Target, a bacterial putative pre-16S rRNA nuclease: MQEYSRLVGIDVGIKRIGIAQTDLLKTFSSPVGTYSPEQVFARLEGIVSESKVQAFIVGWPLQPDGSEGDTATMVQSFIDRLSATFPTIPIHKVDERYSSNEAMGLMIDAGLKRKKRKQKESVDRIAAAIILQRYLEENHS

Starting nanobody: QLQLVESGGGLVQAGGSMRLSCAASRNIIKYGVGWHRQAPGKQRELVAKIGGRIPRYADSVKGRFTISRDNTKNTVYLQMNSLKVEDTAVYYCAASSMDEASLYWGQGTQVTVSS

Here is the predicted structure of the unmutated complex.
């Protein structure tokens, strides 16, 4: 049963929260959308109701020197609410940093047109999917 | 609905090779695909899967089996080399999409490896 479940990736920003999910075989990730803090939990509840979710994968902000700033406090507050809302679903924190090559590769796999791949907004929309794809590659699940 | 039909199974001598095919009823480019197997009295287990470019394999078949896909033919393959008696099982093709909450399964093809 756990073998046929999704992972859900989350990129927490100040004004916008990105969501991605895997297929039930956990072979690749794809963006779900970008939501306000007010909208995001309704969408997450919908995702959890539609299929089994194995875990939430949440990007954790690290500065180049390894310190945590005001953004980390915001992400922790989101994680606390996530845990309270879905107490049976594990939450894994992962390093959210990624390269331009990783972003480009994921957009190509998702079928985005070349013009859209170069737009800054396209990269921002897939940040959760990049976090989730990196997790899949590192954990071989 | 997506339909999957496996073929290419049969009897093969240990140490031999066999190639399984899985024909899909429609385009599968946006699907994750895989092969699973079930030996008598055992639970179905993953053999290989692929979504994008990087395949994943069960430890028991690494180096011997290769999953591939031809999206122009809507077909998934499993090349099985250096076969062992332990590889004897019914092999199932599976596919999943991002938009659906269910898996699609073929009916399976029997692979029997004789010593």
């Amino acid at each position: 049963m756990q073998e046929y479940s999704r992972l859900v990736g989350i990129d927490v920003g100040i004004k916008r929260i990105g969501i991605a999910q895997t297929d039930l075989l956990k072979t690749f990730s794809s963006p779900v959308g970008t939501y306000s803090p007010e909208q995001v939990f309704a969408r997450l509840e919908g995702i959890v109701s539609e299929s089994k979710v194995q875990a939430f994968i949440v990007g954790w902000p690290l500065q180049p020197d390894g310190s945590e700033g005001d953004t980390a406090t915001m992400v922790q507050s989101f994680i606390d609410r996530l845990s309270a809302t879905f107490p049976t679903i594990p939450i894994h924190k992962v390093d959210e940093r990624y390269s331009s090559n990783e972003a480009m590769g994921l957009m190509i796999d998702a079928g985005l047109k070349r013009k859209k791949r170069k737009q800054k907004e396209s990269v921002d929309r897939i940040a959760a999917a990049i976090i989730l794809q990196r997790y899949l590659e590192e954990n071989h699940s | 609905q997506l339909q999957l039909v496996e073929s290419g199974g049969g009897l093969v001598q240990a140490g031999g090779s066999m190639r399984l095919s899985c024909a899909a009823s429609r385009n599968i480019i946006k699907y994750g695909v895989g092969w699973h197997r079930q030996a008598p009295g055992k639970q179905r287990e993953l053999v290989a899967k692929i979504g994008g470019r990087i395949p994943r394999y069960a430890d028991s078949v690494k180096g011997r089996f290769t999953i591939s896909r031809d999206n122009t033919k809507n077909t998934v393959y499993l090349q099985m080399n250096s076969l062992k008696v332990e590889d004897t099982a019914v092999y199932y093709c599976a596919a999943s999409s991002m938009d659906e909450a269910s898996l699609y399964w073929g009916q399976g093809t029997q692979v029997t490896v004789s010593s």

The site centres on the target loop from D23 to F28. Binder K49 in CDR2 and S96, M98 and L103 in CDR3 gather around it, while binder E100 and W105 reach target R6 and Y4, respectively. Numbering is sequential along each chain, and every change is in the binder. All structures are predicted, and the binding outcomes are computed from them rather than measured. Each round is compared with the template, the best design so far.

Round 1 makes G52R in CDR2, where the glycine only grazes target F28. The modelled interface improves, and this becomes the template. The arginine lies against target D109 and G111, probably helping by reaching surface that glycine cannot.

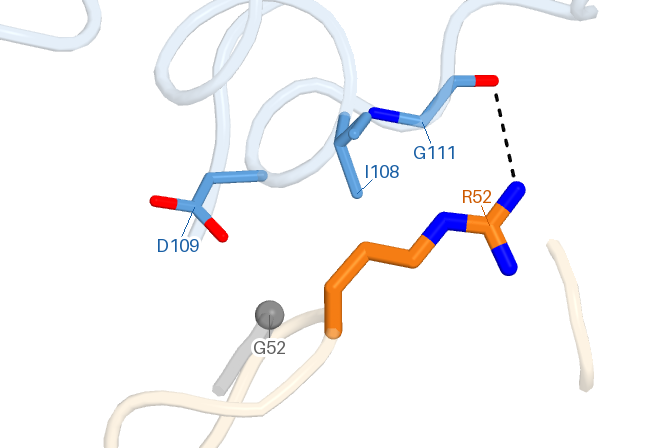
G52R beside target I108, D109 and G111, with the old residue gray, the new one orange and the target blue. Throughout, dashed lines are the polar contacts of just the one model drawn; only those that persist from model to model count as bonds in the text.

Round 2 combines K30D/R56F/S96F/M98G. Binder K30 brushes target F28, and R56 hydrogen-bonds to the target backbone at L136 and E137 while resting on H140. S96 contacts target L24 and L25, and M98 target Q21 and S30. Predicted binding is far weaker. The nanobody adopts a different pose, with F56 lacking a steady partner and F96 against target Q21, T22, D23, F28 and S30. The bulk at 96 may force the shift, though no change is isolated.

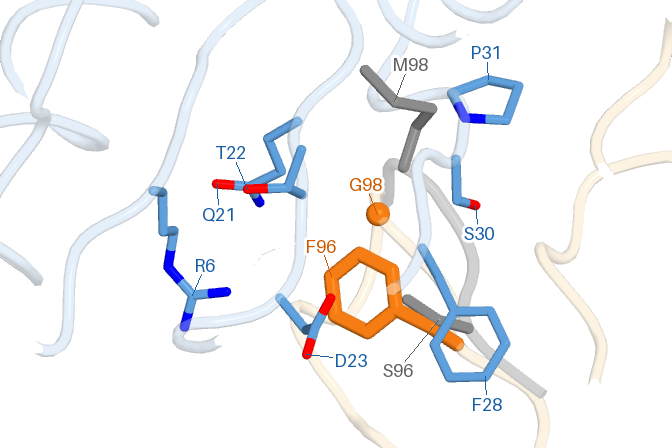
S96F and M98G near target Q21, D23, F28 and S30, with the old binder laid onto the new pose.

Round 3 tries K49T/S97K/M98D/L103D. K49 hydrogen-bonds to the target backbone at L25 and S141, and S97 skims target R6 and D23. M98 meets target Q21 and S30, and L103 covers target Y4, L24 and L25. The set is predicted to be severely damaging. No reliable pose emerges to explain this, although replacing two hydrophobic contacts with charges is a plausible cost.

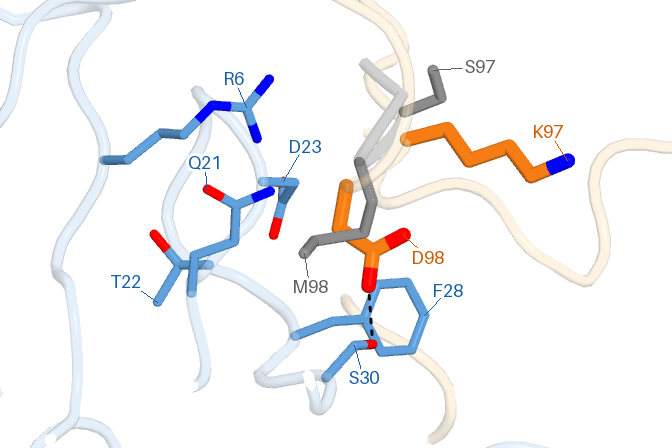
M98D and S97K with target R6, Q21, D23 and S30.

Round 4 pairs S96I/L103Y. The serine hydrogen-bonds to the backbone of target L24, and both old residues rest on target L24 and L25. The modelled interface deteriorates sharply. The pose is too uncertain to read, but two larger side chains may crowd the same loop.

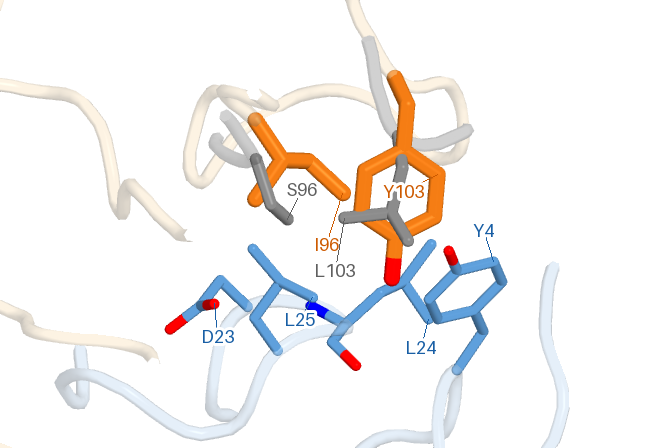
S96I and L103Y with target Y4, D23, L24 and L25.

Round 5 makes R52Y/I54R, where R52 lies against target D109 and G111, and I54 against target D109 and E137. Predicted binding is weaker. Y52 meets target F28, D109 and A110, and R54 forms a salt bridge with target E137, while binder L103 loses target L24. The new charge pair perhaps fails to repay the lost packing, but either change could be responsible.

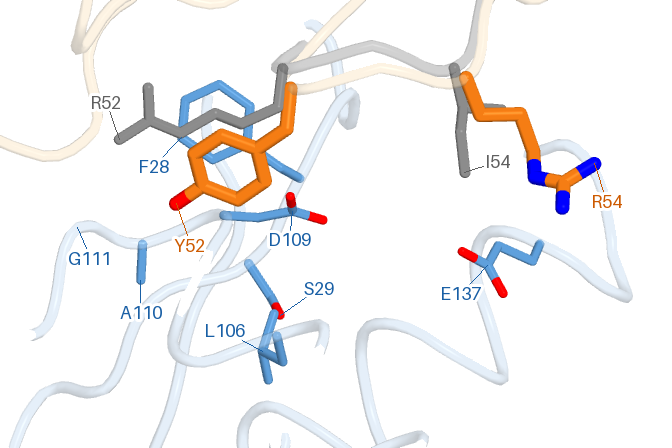
R52Y and I54R among target F28, D109, A110 and E137.

Round 6 tests A94Y in CDR3, where the alanine scarcely reaches target L25. The change is predicted to be tolerated, and the template stays. The tyrosine leans on target L25 and hydrogen-bonds to T27, while binder S96 trades target L24 and L25 for D23. These gains and losses may cancel.

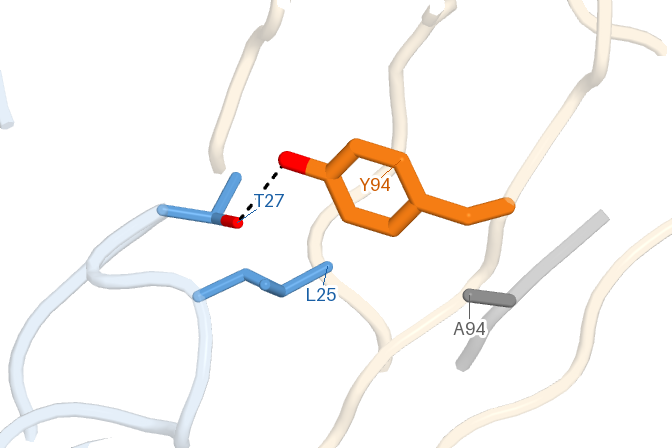
A94Y beside target L25 and T27.

Round 7 introduces R56V/L103Q. R56 engages target L136, E137 and H140, and L103 sits on target Y4, L24 and L25. The pair is predicted to be damaging. V56 keeps only target H140, and Q103 loses target L24. A polar amide probably suits this hydrophobic patch poorly, though the valine may share the blame.

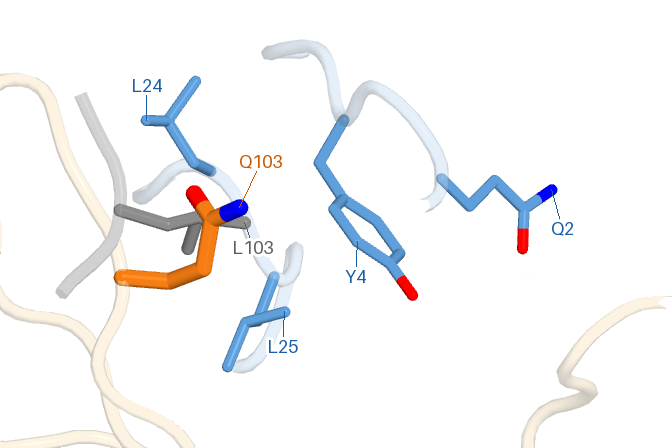
L103Q with target Y4, L24 and L25.

Round 8 makes R52L alone, replacing the arginine that touches target D109 and G111. The modelled interface deteriorates. Leucine loses both contacts and merely brushes target F28, suggesting that it is too short to span the gap.

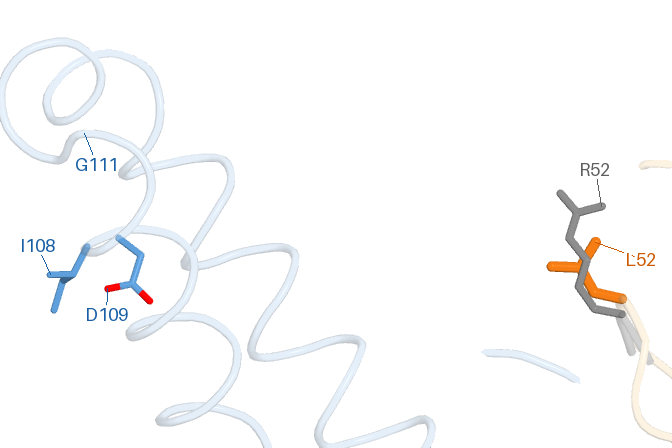
R52L near target I108, D109 and G111.

Round 9 joins R56F/M98V. R56 contacts target L136, E137 and H140, and M98 target Q21 and S30. Predicted binding is about the same, so the template stands. F56 retains target H140 but gives up the hydrogen bonds. V98 fits against target Q21, T22 and S30, and its backbone bonds to target R6 and Q21, possibly offsetting that loss.

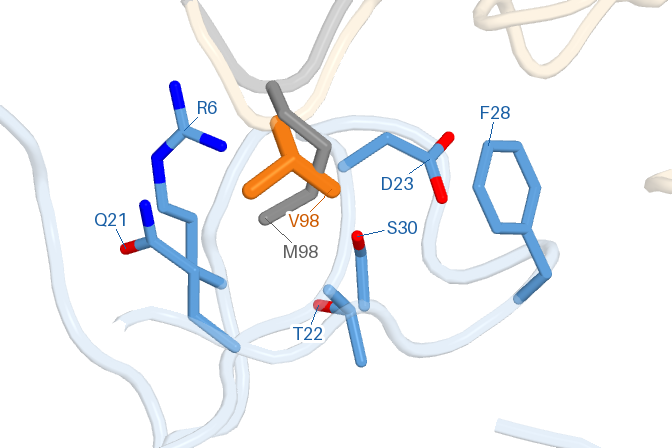
M98V with target R6, Q21, T22 and S30.

Round 10 assembles R56F/A94Y/M98V/L103V. On the target, the old residues meet, in order, L136, E137 and H140; the edge of L25; Q21 and S30; and Y4, L24 and L25. The combination is predicted to be advantageous, and all four changes enter the template. F56 and Y94 repeat their earlier contacts, V98 extends to target D23 and F28, and V103 keeps the leucine's partners. Binder R52 also gains target F28, A110 and a bond to the D109 backbone. The smaller V103 may let the other changes settle together, but it is not tested alone.

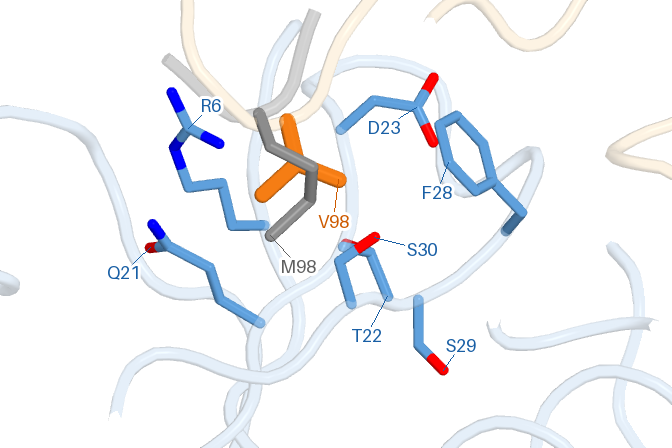
M98V among target R6, Q21, T22, D23, F28 and S30.

Round 11 applies K30D/R52G/V98G/V103I. Binder K30 grazes target F28, and R52 spans target F28 to S30 and D109 to G111. V98 lies between target Q21 and S30, and V103 on target Y4, L24 and L25. The modelled interface holds level, and the changes are not kept. G52 makes little contact, but binder D30 forms a salt bridge with target R117, the G98 backbone bonds to target R6, Q21 and S30, and I103 preserves the packing. The new polar contacts may compensate for the missing arginine.

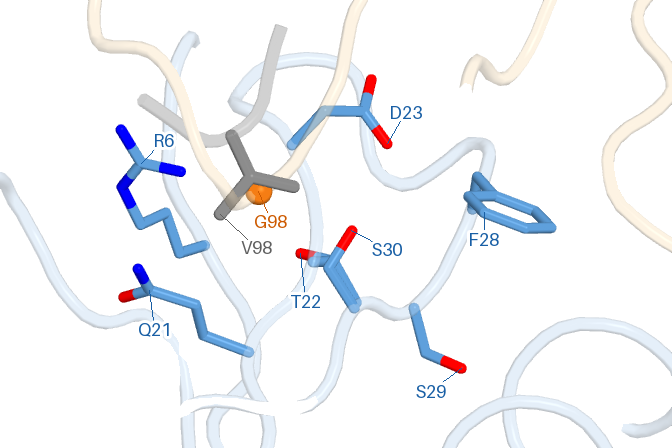
V98G with target R6, Q21, F28 and S30.

Round 12 tests Y31F in CDR1, at a tyrosine in only faint contact with target F28. Predicted binding is essentially unchanged, and Y31 stays. Phenylalanine is just as peripheral, so the hydroxyl appears to contribute little.

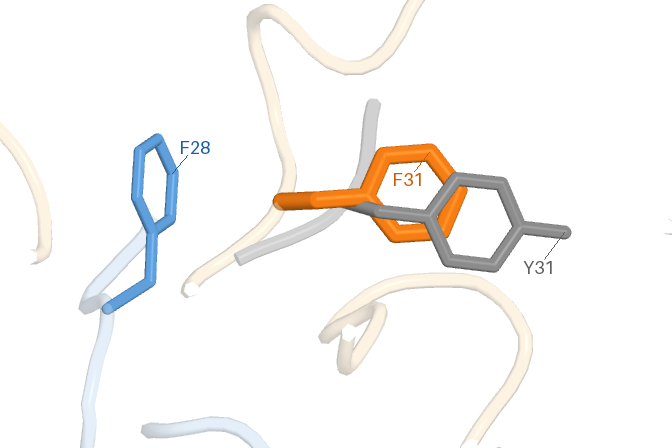
Y31F beside target F28.

Round 13 makes R52Y. The arginine rests on target F28 and D109 to G111, and hydrogen-bonds to target S30 and the backbone of S29 and D109. The swap is predicted to be tolerated, though it is not adopted. Tyrosine covers target F28, L106, D109 and A110 and keeps the S29 bond, so a long aromatic with a polar tip can apparently bridge the same surfaces.

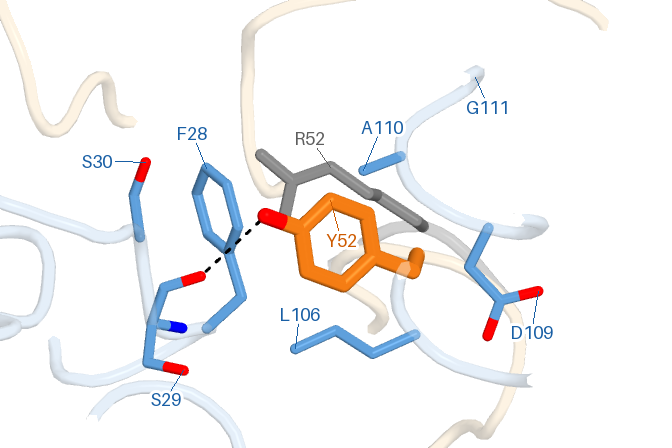
R52Y among target F28, S29, L106, D109 and A110.

Round 14 pairs A101N/S102T in CDR3. A101 lightly touches target R6 and L24, and S102 skims target L24. Predicted binding is stronger, and both changes join the template. N101 hydrogen-bonds to target R6 and the backbone of E50, and the binder's V98 backbone gains a bond to target Q21. T102 remains marginal, so the asparagine amide is the likelier contributor, although the two are not separated.

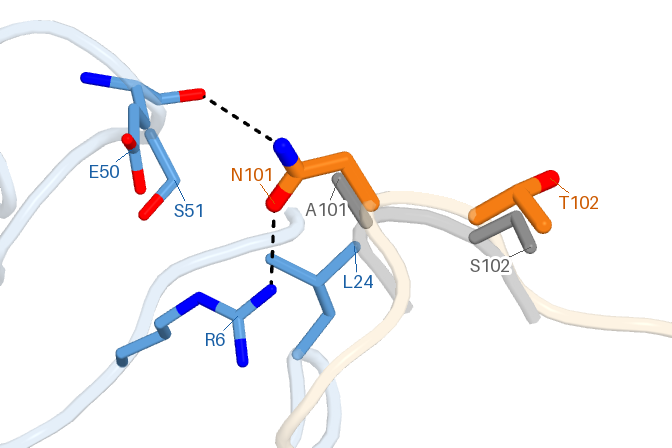
A101N and S102T near target R6, L24, E50 and S51.

Round 15 tries G32N/R52L. G32 in CDR1 just reaches target T27 and F28, while R52 bridges the target segments around S29 and D109. The modelled interface deteriorates badly, leaving no dependable pose. Leucine was already unfavorable in round 8, and a side chain at 32 may add a clash.

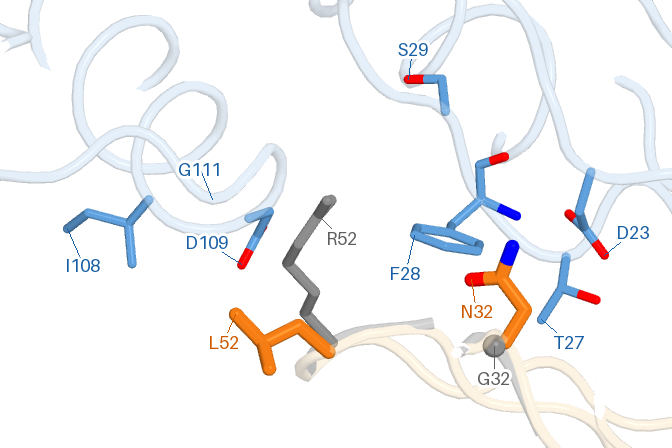
R52L and G32N laid onto the earlier design's pose, near target T27, F28, D109 and G111.

Round 16 makes G32K/R53H. G32 sits at the edge of target T27 and F28, and R53 forms a salt bridge with target D109. Predicted binding is much weaker. Without a trustworthy pose, crowding at 32 cannot be told apart from loss of the salt bridge.

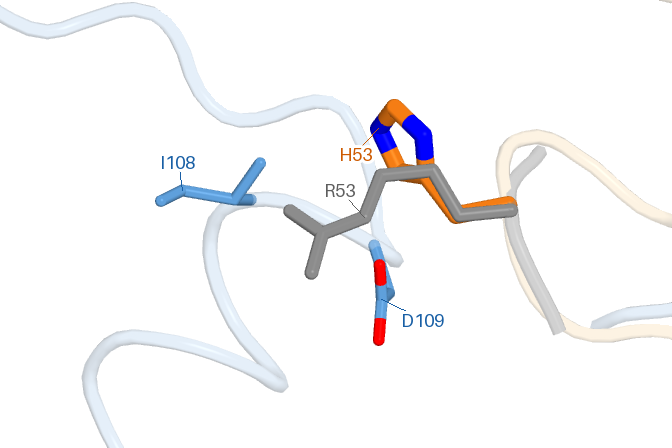
R53H laid onto the earlier design's pose, beside target I108 and D109.

The best design is the round 14 template, which carries G52R/R56F/A94Y/M98V/A101N/S102T/L103V. Its interface is modelled with confidence, and its predicted binding is far stronger than that of the start.

Final nanobody: QLQLVESGGGLVQAGGSMRLSCAASRNIIKYGVGWHRQAPGKQRELVAKIGRRIPFYADSVKGRFTISRDNTKNTVYLQMNSLKVEDTAVYYCYASSVDENTVYWGQGTQVTVSS

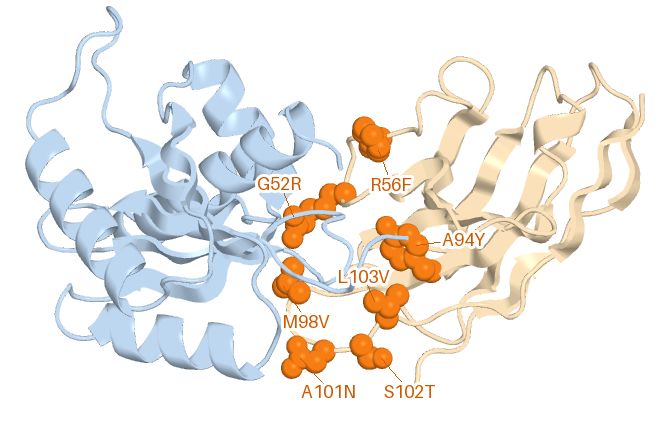
The whole final complex, with the target pale blue, the binder pale orange and side chains that differ from the start as orange spheres.

The predictions favor a binder that surrounds the target's D23 to F28 loop and also reaches D109 to G111. Target Y4, L24 and L25 suit an aliphatic residue at binder 103, whether valine, leucine or isoleucine, supported by binder Y94 and W105. Binder K49 and a small, polar S96 supply hydrogen bonds to the loop. At 98, valine offers compact packing and backbone bonds to target R6 and Q21, and asparagine at 101 extends that network to target E50.

In CDR2, position 52 favors a long side chain with a polar tip, arginine or tyrosine, although glycine is tolerated in one combination. Binder R53 pairs with target D109, and phenylalanine at 56 suffices against target H140.

The predictions argue directly against leucine at 52. They also caution against bulk at 96, charged, polar or aromatic residues at 103, and replacing G32, K49 or R53, but each of these warnings rests on rounds with several changes at once.